Client: How does a small protein grip a surface that mixes greasy side chains with charged ones? My target, inosine-5'-monophosphate dehydrogenase from Picrophilus torridus, presents Leu, Phe and Val beside Arg and Asp.

The target sequence is: MVLYAEDIMHRDNRVYDPDTDCLTASKIMSDERHGYIIIGKNGKPEGIITEWDLINKVLARNINPEGIKLKDIMSTNLISVSSKTPMDRIADIMAINGIRRLLVIENGKFLGVITSRDILRFFHDYVKDVVDIASKFGIR

My starting minibinder, 64 residues long, is: QQKVETLEVEFEILKDDGDGEFEARLVVKVNGEVYDVIAADNEDDPNLEPLLRMLSLTAFVLRQ

Predicted complex (target, then binder):
């Protein structure tokens, strides 16, 4: 059975305004209990910010989070896949690019987010049922 | 050096609190013996990259 991006993604297409301050962003992350938010306008992603970004770029630098906007510190190097991208390809893209989250975009429409934790969970269920790789390659 | 008769991958999630910490471990066995162990205990662990690469390869093989 092949799992695709549409089978594993979080179907959350919310984007938050780039002019949002970092204190508000931290409250959103706390209230919604997830470690990132997607930033953009008119439903179109432009950037991503994580809990680590708030720690590293704001709090550890003694910057008042009310005084700094997401657009000033967000990552704009967004990587996306289509809804029919297979899970093994998604894991490969994450590893090659050193990223832990990617977007699912289909026909210009933002559909959801996949995290490396999601990939690990699905692989755990998938790989546990198959043990012998050498048999698949014909190695005896 | 021994001829490879079997090559096995075992993947376990040892801890997963949802939005908390996780711990994951991948074990590679050759001819029933442990050859390599890759473990990651958070999303910033540098071992996450080789772990994902091994899982990607495993899933690719299983798809064939």
């Amino acid at each position: 059975m092949v799992l695709y991006a549409e089978d594993i993604m979080h179907r959350d297409n919310r984007v938050y305004d780039p002019d949002t301050d970092c204190l508000t962003a931290s409250k959103i992350m706390s209230d919604e209990r997830h470690g990132y938010i997607i930033i953009g306008k008119n439903g179109k992603p432009e950037g991503i910010i994580t809990e680590w970004d708030l720690i590293n770029k704001v709090l550890a630098r003694n910057i008042n989070p009310e005084g700094i906007k997401l657009k000033d510190i967000m990552s704009t190097n967004l990587i996306s896949v289509s809804s029919k991208t297979p899970m093994d390809r998604i894991a490969d893209i994450m590893a090659i690019n050193g990223i832990r989250r990617l977007l699912v975009i289909e026909n210009g429409k933002f559909l959801g987010v996949i995290t490396s934790r999601d990939i690990l969970r699905f692989f755990h269920d998938y790989v546990k049922d198959v043990v012998d790789i050498a048999s698949k390659f014909g190695i005896r | 050096q021994q001829k490879v008769e079997t090559l096995e991958v075992e993947f376990e999630i040892l801890k997963d609190d949802g939005d908390g910490e996780f711990e994951a471990r991948l074990v590679v066995k050759v001819n029933g013996e442990v050859y390599d162990v890759i473990a990651a205990d958070n999303e910033d662990d540098p071992n996450l990259e080789p772990l994902l690469r091994m899982l990607s390869l495993t899933a690719f093989v299983l798809r064939q």

Consultant: It has to cover the nonpolar groups without stranding the charges. Binder strands and a helix lie against the target's Leu120 and Phe123, while acidic residues face its arginines. Every structure and binding effect I describe is computed, not measured.

Client: The first trial puts arginine in place of the binder's Glu5, which grazes target Ala134 and Arg140. What happens?

Consultant: Predicted affinity is about the same, so we keep the starting sequence as our working design. The arginine only brushes target Ile139 and Arg140, probably too lightly for charge to matter.

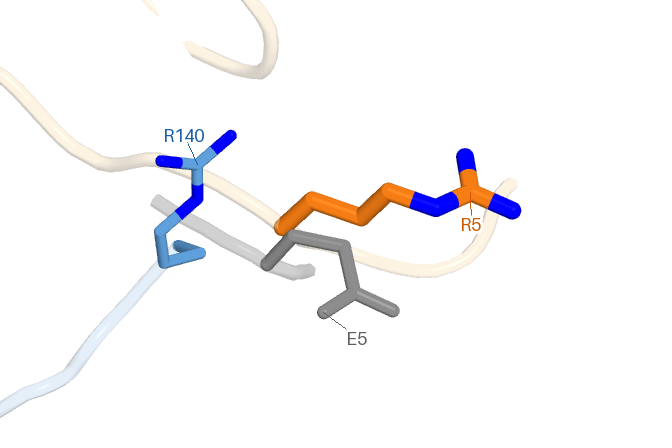
Arginine in place of Glu5 near Arg140, with the old side chain gray, the new one orange and target residues blue. These views use one predicted model apiece and draw its polar contacts as dashes; some don't hold up in repeat predictions, and the text doesn't count them.

Client: What about serine in place of Ile13, with arginine in place of Ser56? Ile13 touches target Leu120, Arg121 and His124; Ser56 hydrogen-bonds to the target's Asp88 backbone and touches Ala91 and Asp92.

Consultant: Predicted binding is weaker, and no reliable pose emerges. Lost nonpolar cover or added bulk could be responsible.

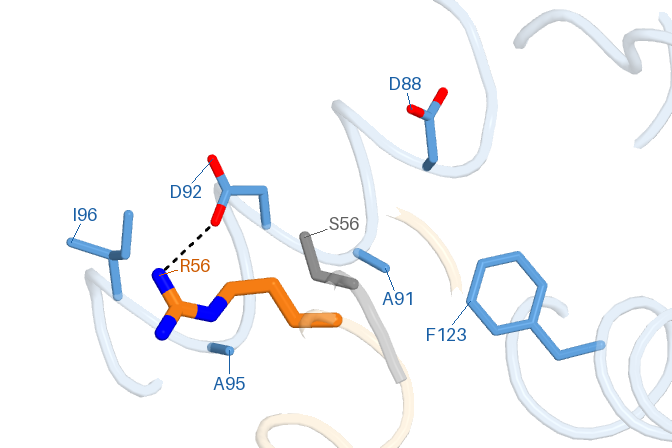
Arginine in place of Ser56, with target Asp88, Ala91 and Asp92.

Client: And tryptophan in place of Phe11, with serine in place of Asp16? Phe11 rests on target Leu120, Phe123 and His124; Asp16 forms salt bridges with Arg117 and Arg121.

Consultant: The modelled interface deteriorates, leaving the binder's placement uncertain. A ring grows and a charge disappears, but this trial cannot separate their effects.

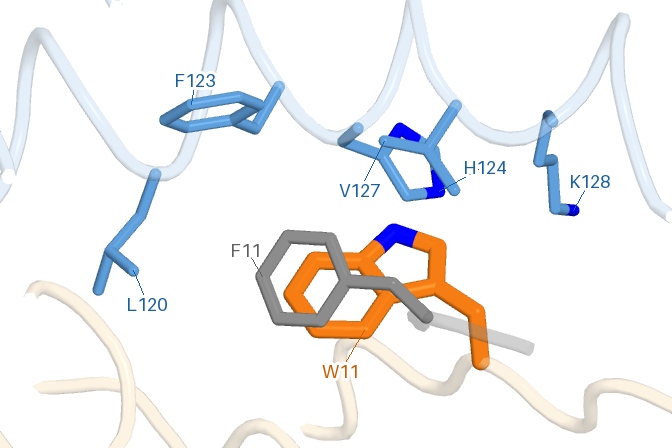
Tryptophan in place of Phe11, laid onto the earlier pose near target Leu120, Phe123 and His124.

Client: Loop residue Glu21 skims target Arg117. How does alanine in place of Glu21 fare?

Consultant: Predicted affinity holds level, and we leave the mutation out. Alanine also skims Arg117, so despite a few new contacts elsewhere, this acid seems dispensable.

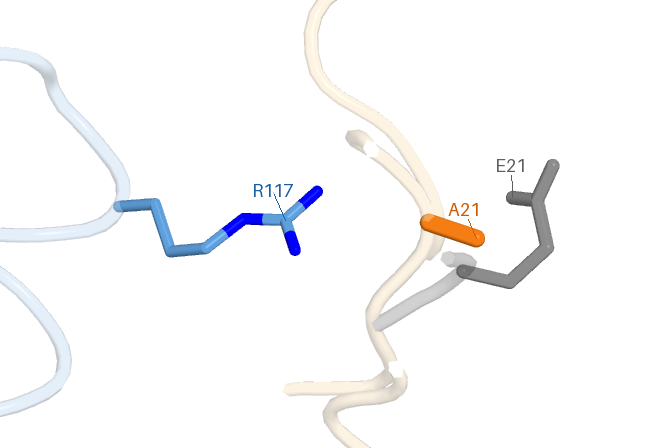
Alanine in place of Glu21, near target Arg117.

Client: Asn42, in a binder loop, has no consistent partner. What of aspartate in place of Asn42?

Consultant: It is expected to enhance affinity greatly, and joins the working design. Asp42 lies against target Arg117 and forms a salt bridge, while Asp16 loses its bridge to that arginine. The likely benefit is a well-placed negative charge with almost no change in size.

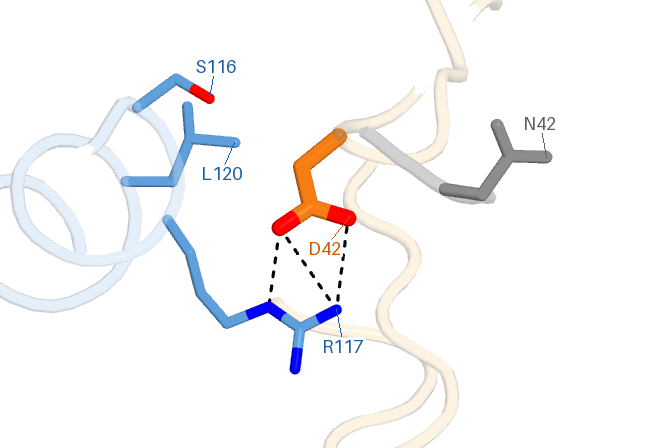
Aspartate in place of Asn42, with target Ser116, Arg117 and Leu120.

Client: Next comes phenylalanine in place of Glu21, near target Arg117, with serine in place of Leu55, a helix residue resting on target Phe123.

Consultant: Predicted binding is much weaker, with no dependable pose. Serine may leave Phe123 poorly covered, although the added phenylalanine could share the blame.

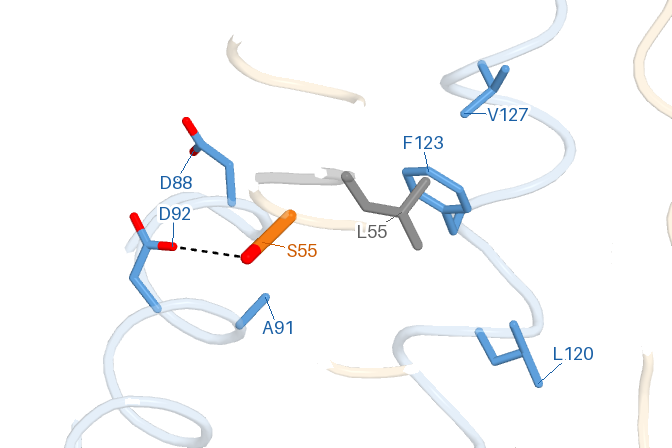
Serine in place of Leu55, with target Leu120, Phe123 and Val127.

Client: What does leucine in place of Glu5 do, now that this position has no lasting target contact?

Consultant: It is expected to reduce affinity. Leucine finds no partner either, and binder Ser56 loses some packing against target Asp88. The contacts don't really explain the drop.

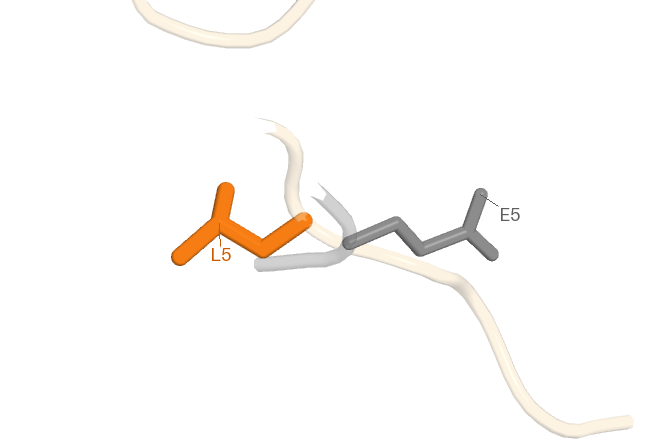
Leucine in place of Glu5, with no target residue close enough to draw.

Client: The binder's Ala59 sits against target Asp88 and Phe123. How about arginine in place of Ala59?

Consultant: That is predicted to destabilize the complex severely. Arginine hardly reaches Asp88, the binder shifts, and Asp42 loses target Arg117. A long, charged side chain apparently fits this spot poorly, even with an acid nearby.

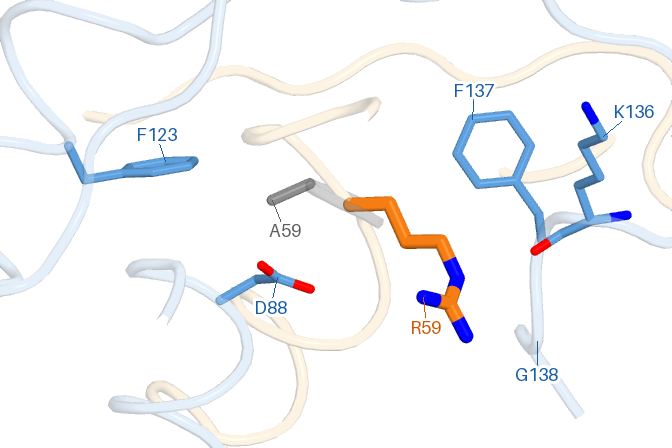
Arginine in place of Ala59, with target Asp88 and Phe123.

Client: And serine in place of Asp16 alone? The aspartate still pairs with target Arg121.

Consultant: Predicted affinity is far lower, and the pose becomes unreliable. Serine cannot form a salt bridge, which suggests that this pair helps anchor the binder.

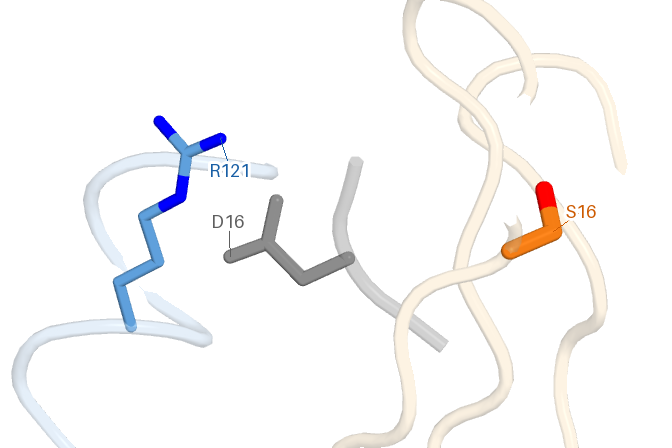
Serine in place of Asp16, laid onto the earlier pose near target Arg121.

Client: What follows from tyrosine in place of Leu55, against target Phe123?

Consultant: The modelled interface deteriorates sharply, with no trustworthy arrangement. A rigid ring with a polar tip may be too much for this nonpolar space.

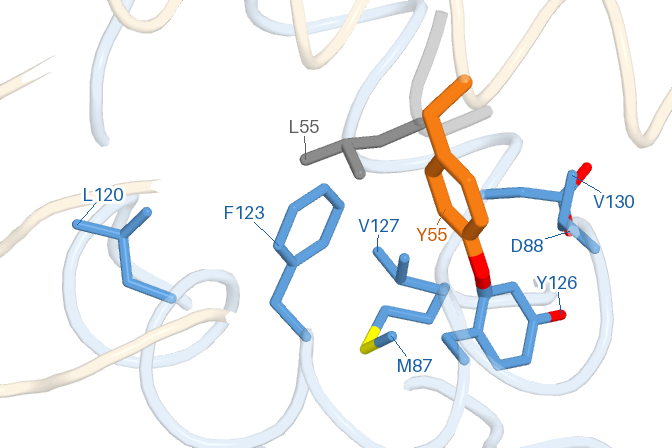
Tyrosine in place of Leu55, with target Met87, Phe123 and Tyr126.

Client: And isoleucine in place of Leu55, at that same Phe123 contact?

Consultant: Predicted binding is much stronger, so we carry it forward. Ile55 keeps Phe123, while the helix trades contacts: Leu52 exchanges target Leu120 for Met94, and Thr58 gains Phe123 as Ala59 loses it. Isoleucine has leucine's size but branches nearer the backbone, which may seat the helix better.

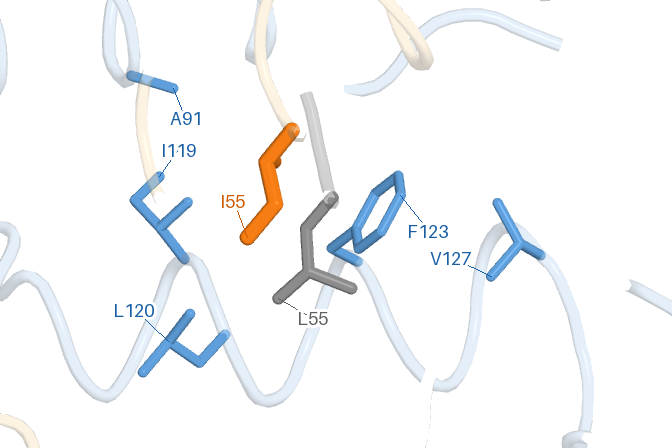
Isoleucine in place of Leu55, with target Ile119, Leu120 and Phe123.

Client: Consider arginine in place of Phe22 and arginine in place of Leu48. Phe22 lies against target Arg117, Leu120 and Arg121; Leu48 against Arg100.

Consultant: Together they are expected to reduce affinity greatly. Arg48 hydrogen-bonds to the target's Ile99 backbone, but Arg22 sits close to the equally positive Arg117. The binder moves and Asp42 loses its salt bridge. Repulsion is plausible, though neither mutation is isolated.

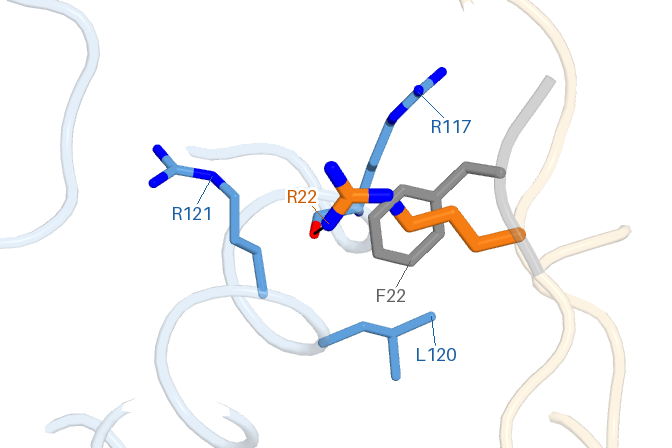
Arginine in place of Phe22, with target Arg117, Leu120 and Arg121.

Client: What about valine in place of Ala59, which now touches just target Asp88?

Consultant: Predicted affinity is essentially unchanged, so alanine stays. Valine also reaches target Met87, Phe123 and Tyr126. There seems to be room for a small nonpolar group, but more contacts need not bring a gain.

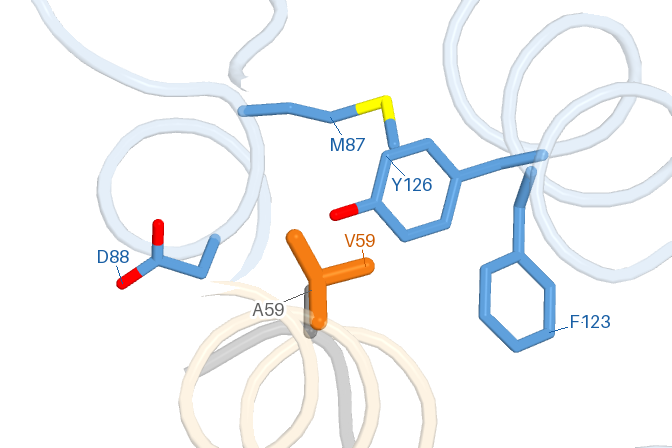
Valine in place of Ala59, with target Met87, Asp88, Phe123 and Tyr126.

Client: Another trial combines tryptophan in place of Phe11, on target Leu120, Phe123 and His124, with histidine in place of Ser56, by Asp88, Ala91 and Asp92.

Consultant: The pair is predicted to destabilize the complex considerably. Tryptophan keeps the same partners and histidine adds a hydrogen bond to Asp88, yet binder Asp42 loses target Arg117. Either larger side chain might disturb the fit.

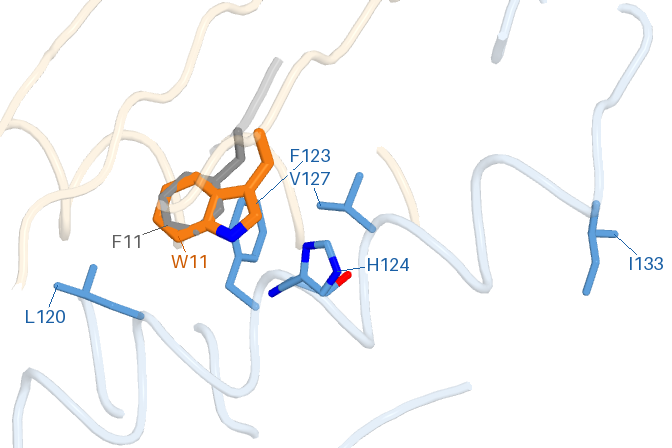
Tryptophan in place of Phe11, with target Leu120, Phe123 and His124.

Client: How about serine in place of Glu10, which touches target Val130, with aspartate in place of Glu49, which grazes target Ala95?

Consultant: The modelled interface improves, and both enter the working design. Ser10 has no steady partner, while Asp49 rests against Ala95 and forms a salt bridge with target Arg100. The pose shifts: binder Leu26 meets Phe123, Asp41 hydrogen-bonds to Ser116, and Asp42 lets go of Arg117. The new bridge may help, but the credit belongs to the pair.

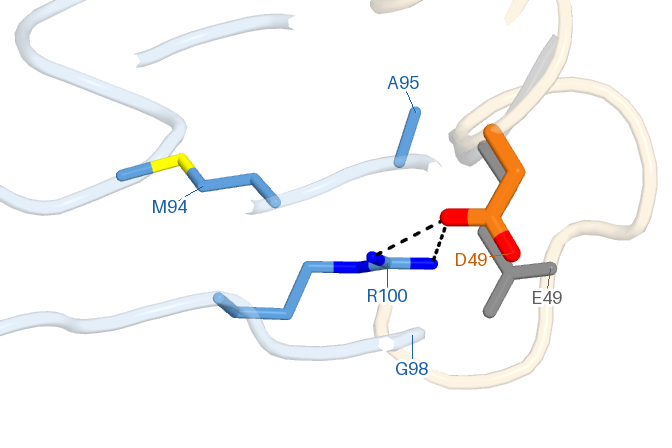
Aspartate in place of Glu49, with target Ala95 and Arg100.

Client: The binder's Asp19 lightly touches target Arg33 and Arg117. What of glutamate in place of Asp19?

Consultant: Predicted binding is about as strong as before, and aspartate remains. The longer acid leans on Arg33 without a salt bridge, perhaps explaining the lack of gain.

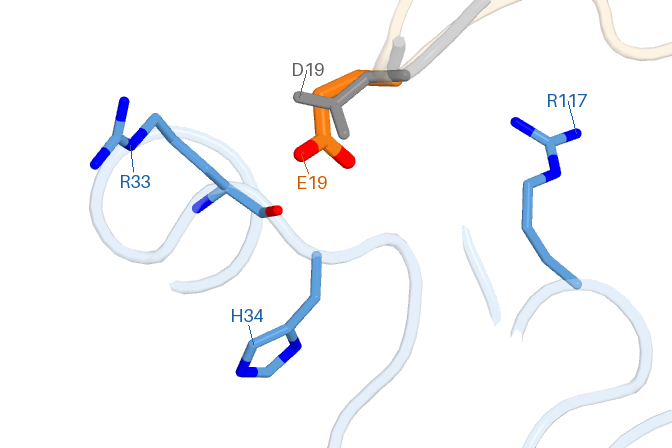
Glutamate in place of Asp19, with target Arg33 and Arg117.

Client: And arginine in place of Ser56 alone? Serine still bonds to the target's Asp88 backbone, beside Ala91 and Asp92.

Consultant: Predicted affinity is lower. Arginine forms a salt bridge with Asp88, but the backbone hydrogen bond goes, as do binder contacts with target Ile119, Leu120 and Phe123 made by Leu52, Leu51 and Ala59. Its bulk probably costs more than its charge earns.

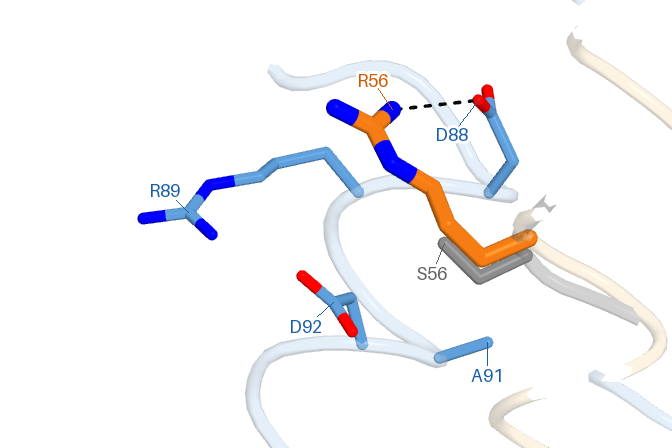
Arginine in place of Ser56, with target Asp88, Ala91 and Asp92.

Client: Which design comes out best?

Consultant: The one carrying Ser10, Asp42, Asp49 and Ile55, whose predicted binding is much stronger than at the start.

Its sequence is: QQKVETLEVSFEILKDDGDGEFEARLVVKVNGEVYDVIAADDEDDPNLDPLLRMISLTAFVLRQ

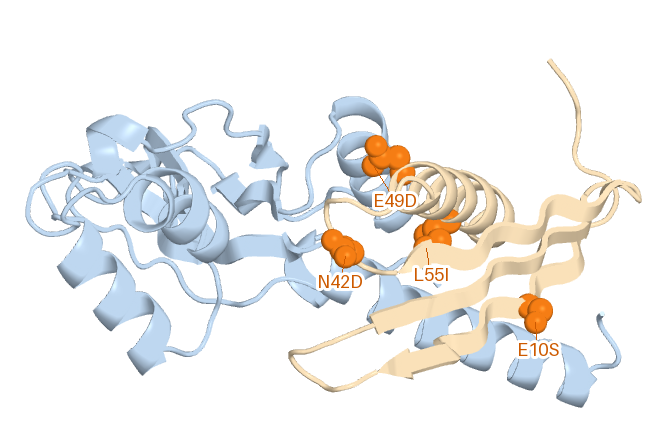
The final complex, with the target pale blue, the binder pale orange and the changed side chains as orange spheres.

Client: So what does this target want from a binder?

Consultant: The predictions favor a closely fitted nonpolar center. Binder Phe11, Phe22, Leu26, Leu51, Leu52 and Ile55 cover the target's Ile119, Leu120 and Phe123. Position 55 is sensitive to shape, preferring isoleucine to leucine and leucine to tyrosine.

Around that center, they favor acids facing the target's arginines: Asp16 at Arg121, Asp49 at Arg100, Glu43 at Arg101, and a loop acid at Arg117. Asp42 first brings a large predicted gain there, though Asp41 makes that bridge in the final model.

Near target Asp88, the predictions favor small residues, serine at 56 and alanine or valine at 59, leaving salt bridges with Asp88 and Asp92 to binder Arg63 and Arg53. They argue against arginine at 56 or 59, against removing the charge at 16 and, less certainly, against positive charge facing Arg117.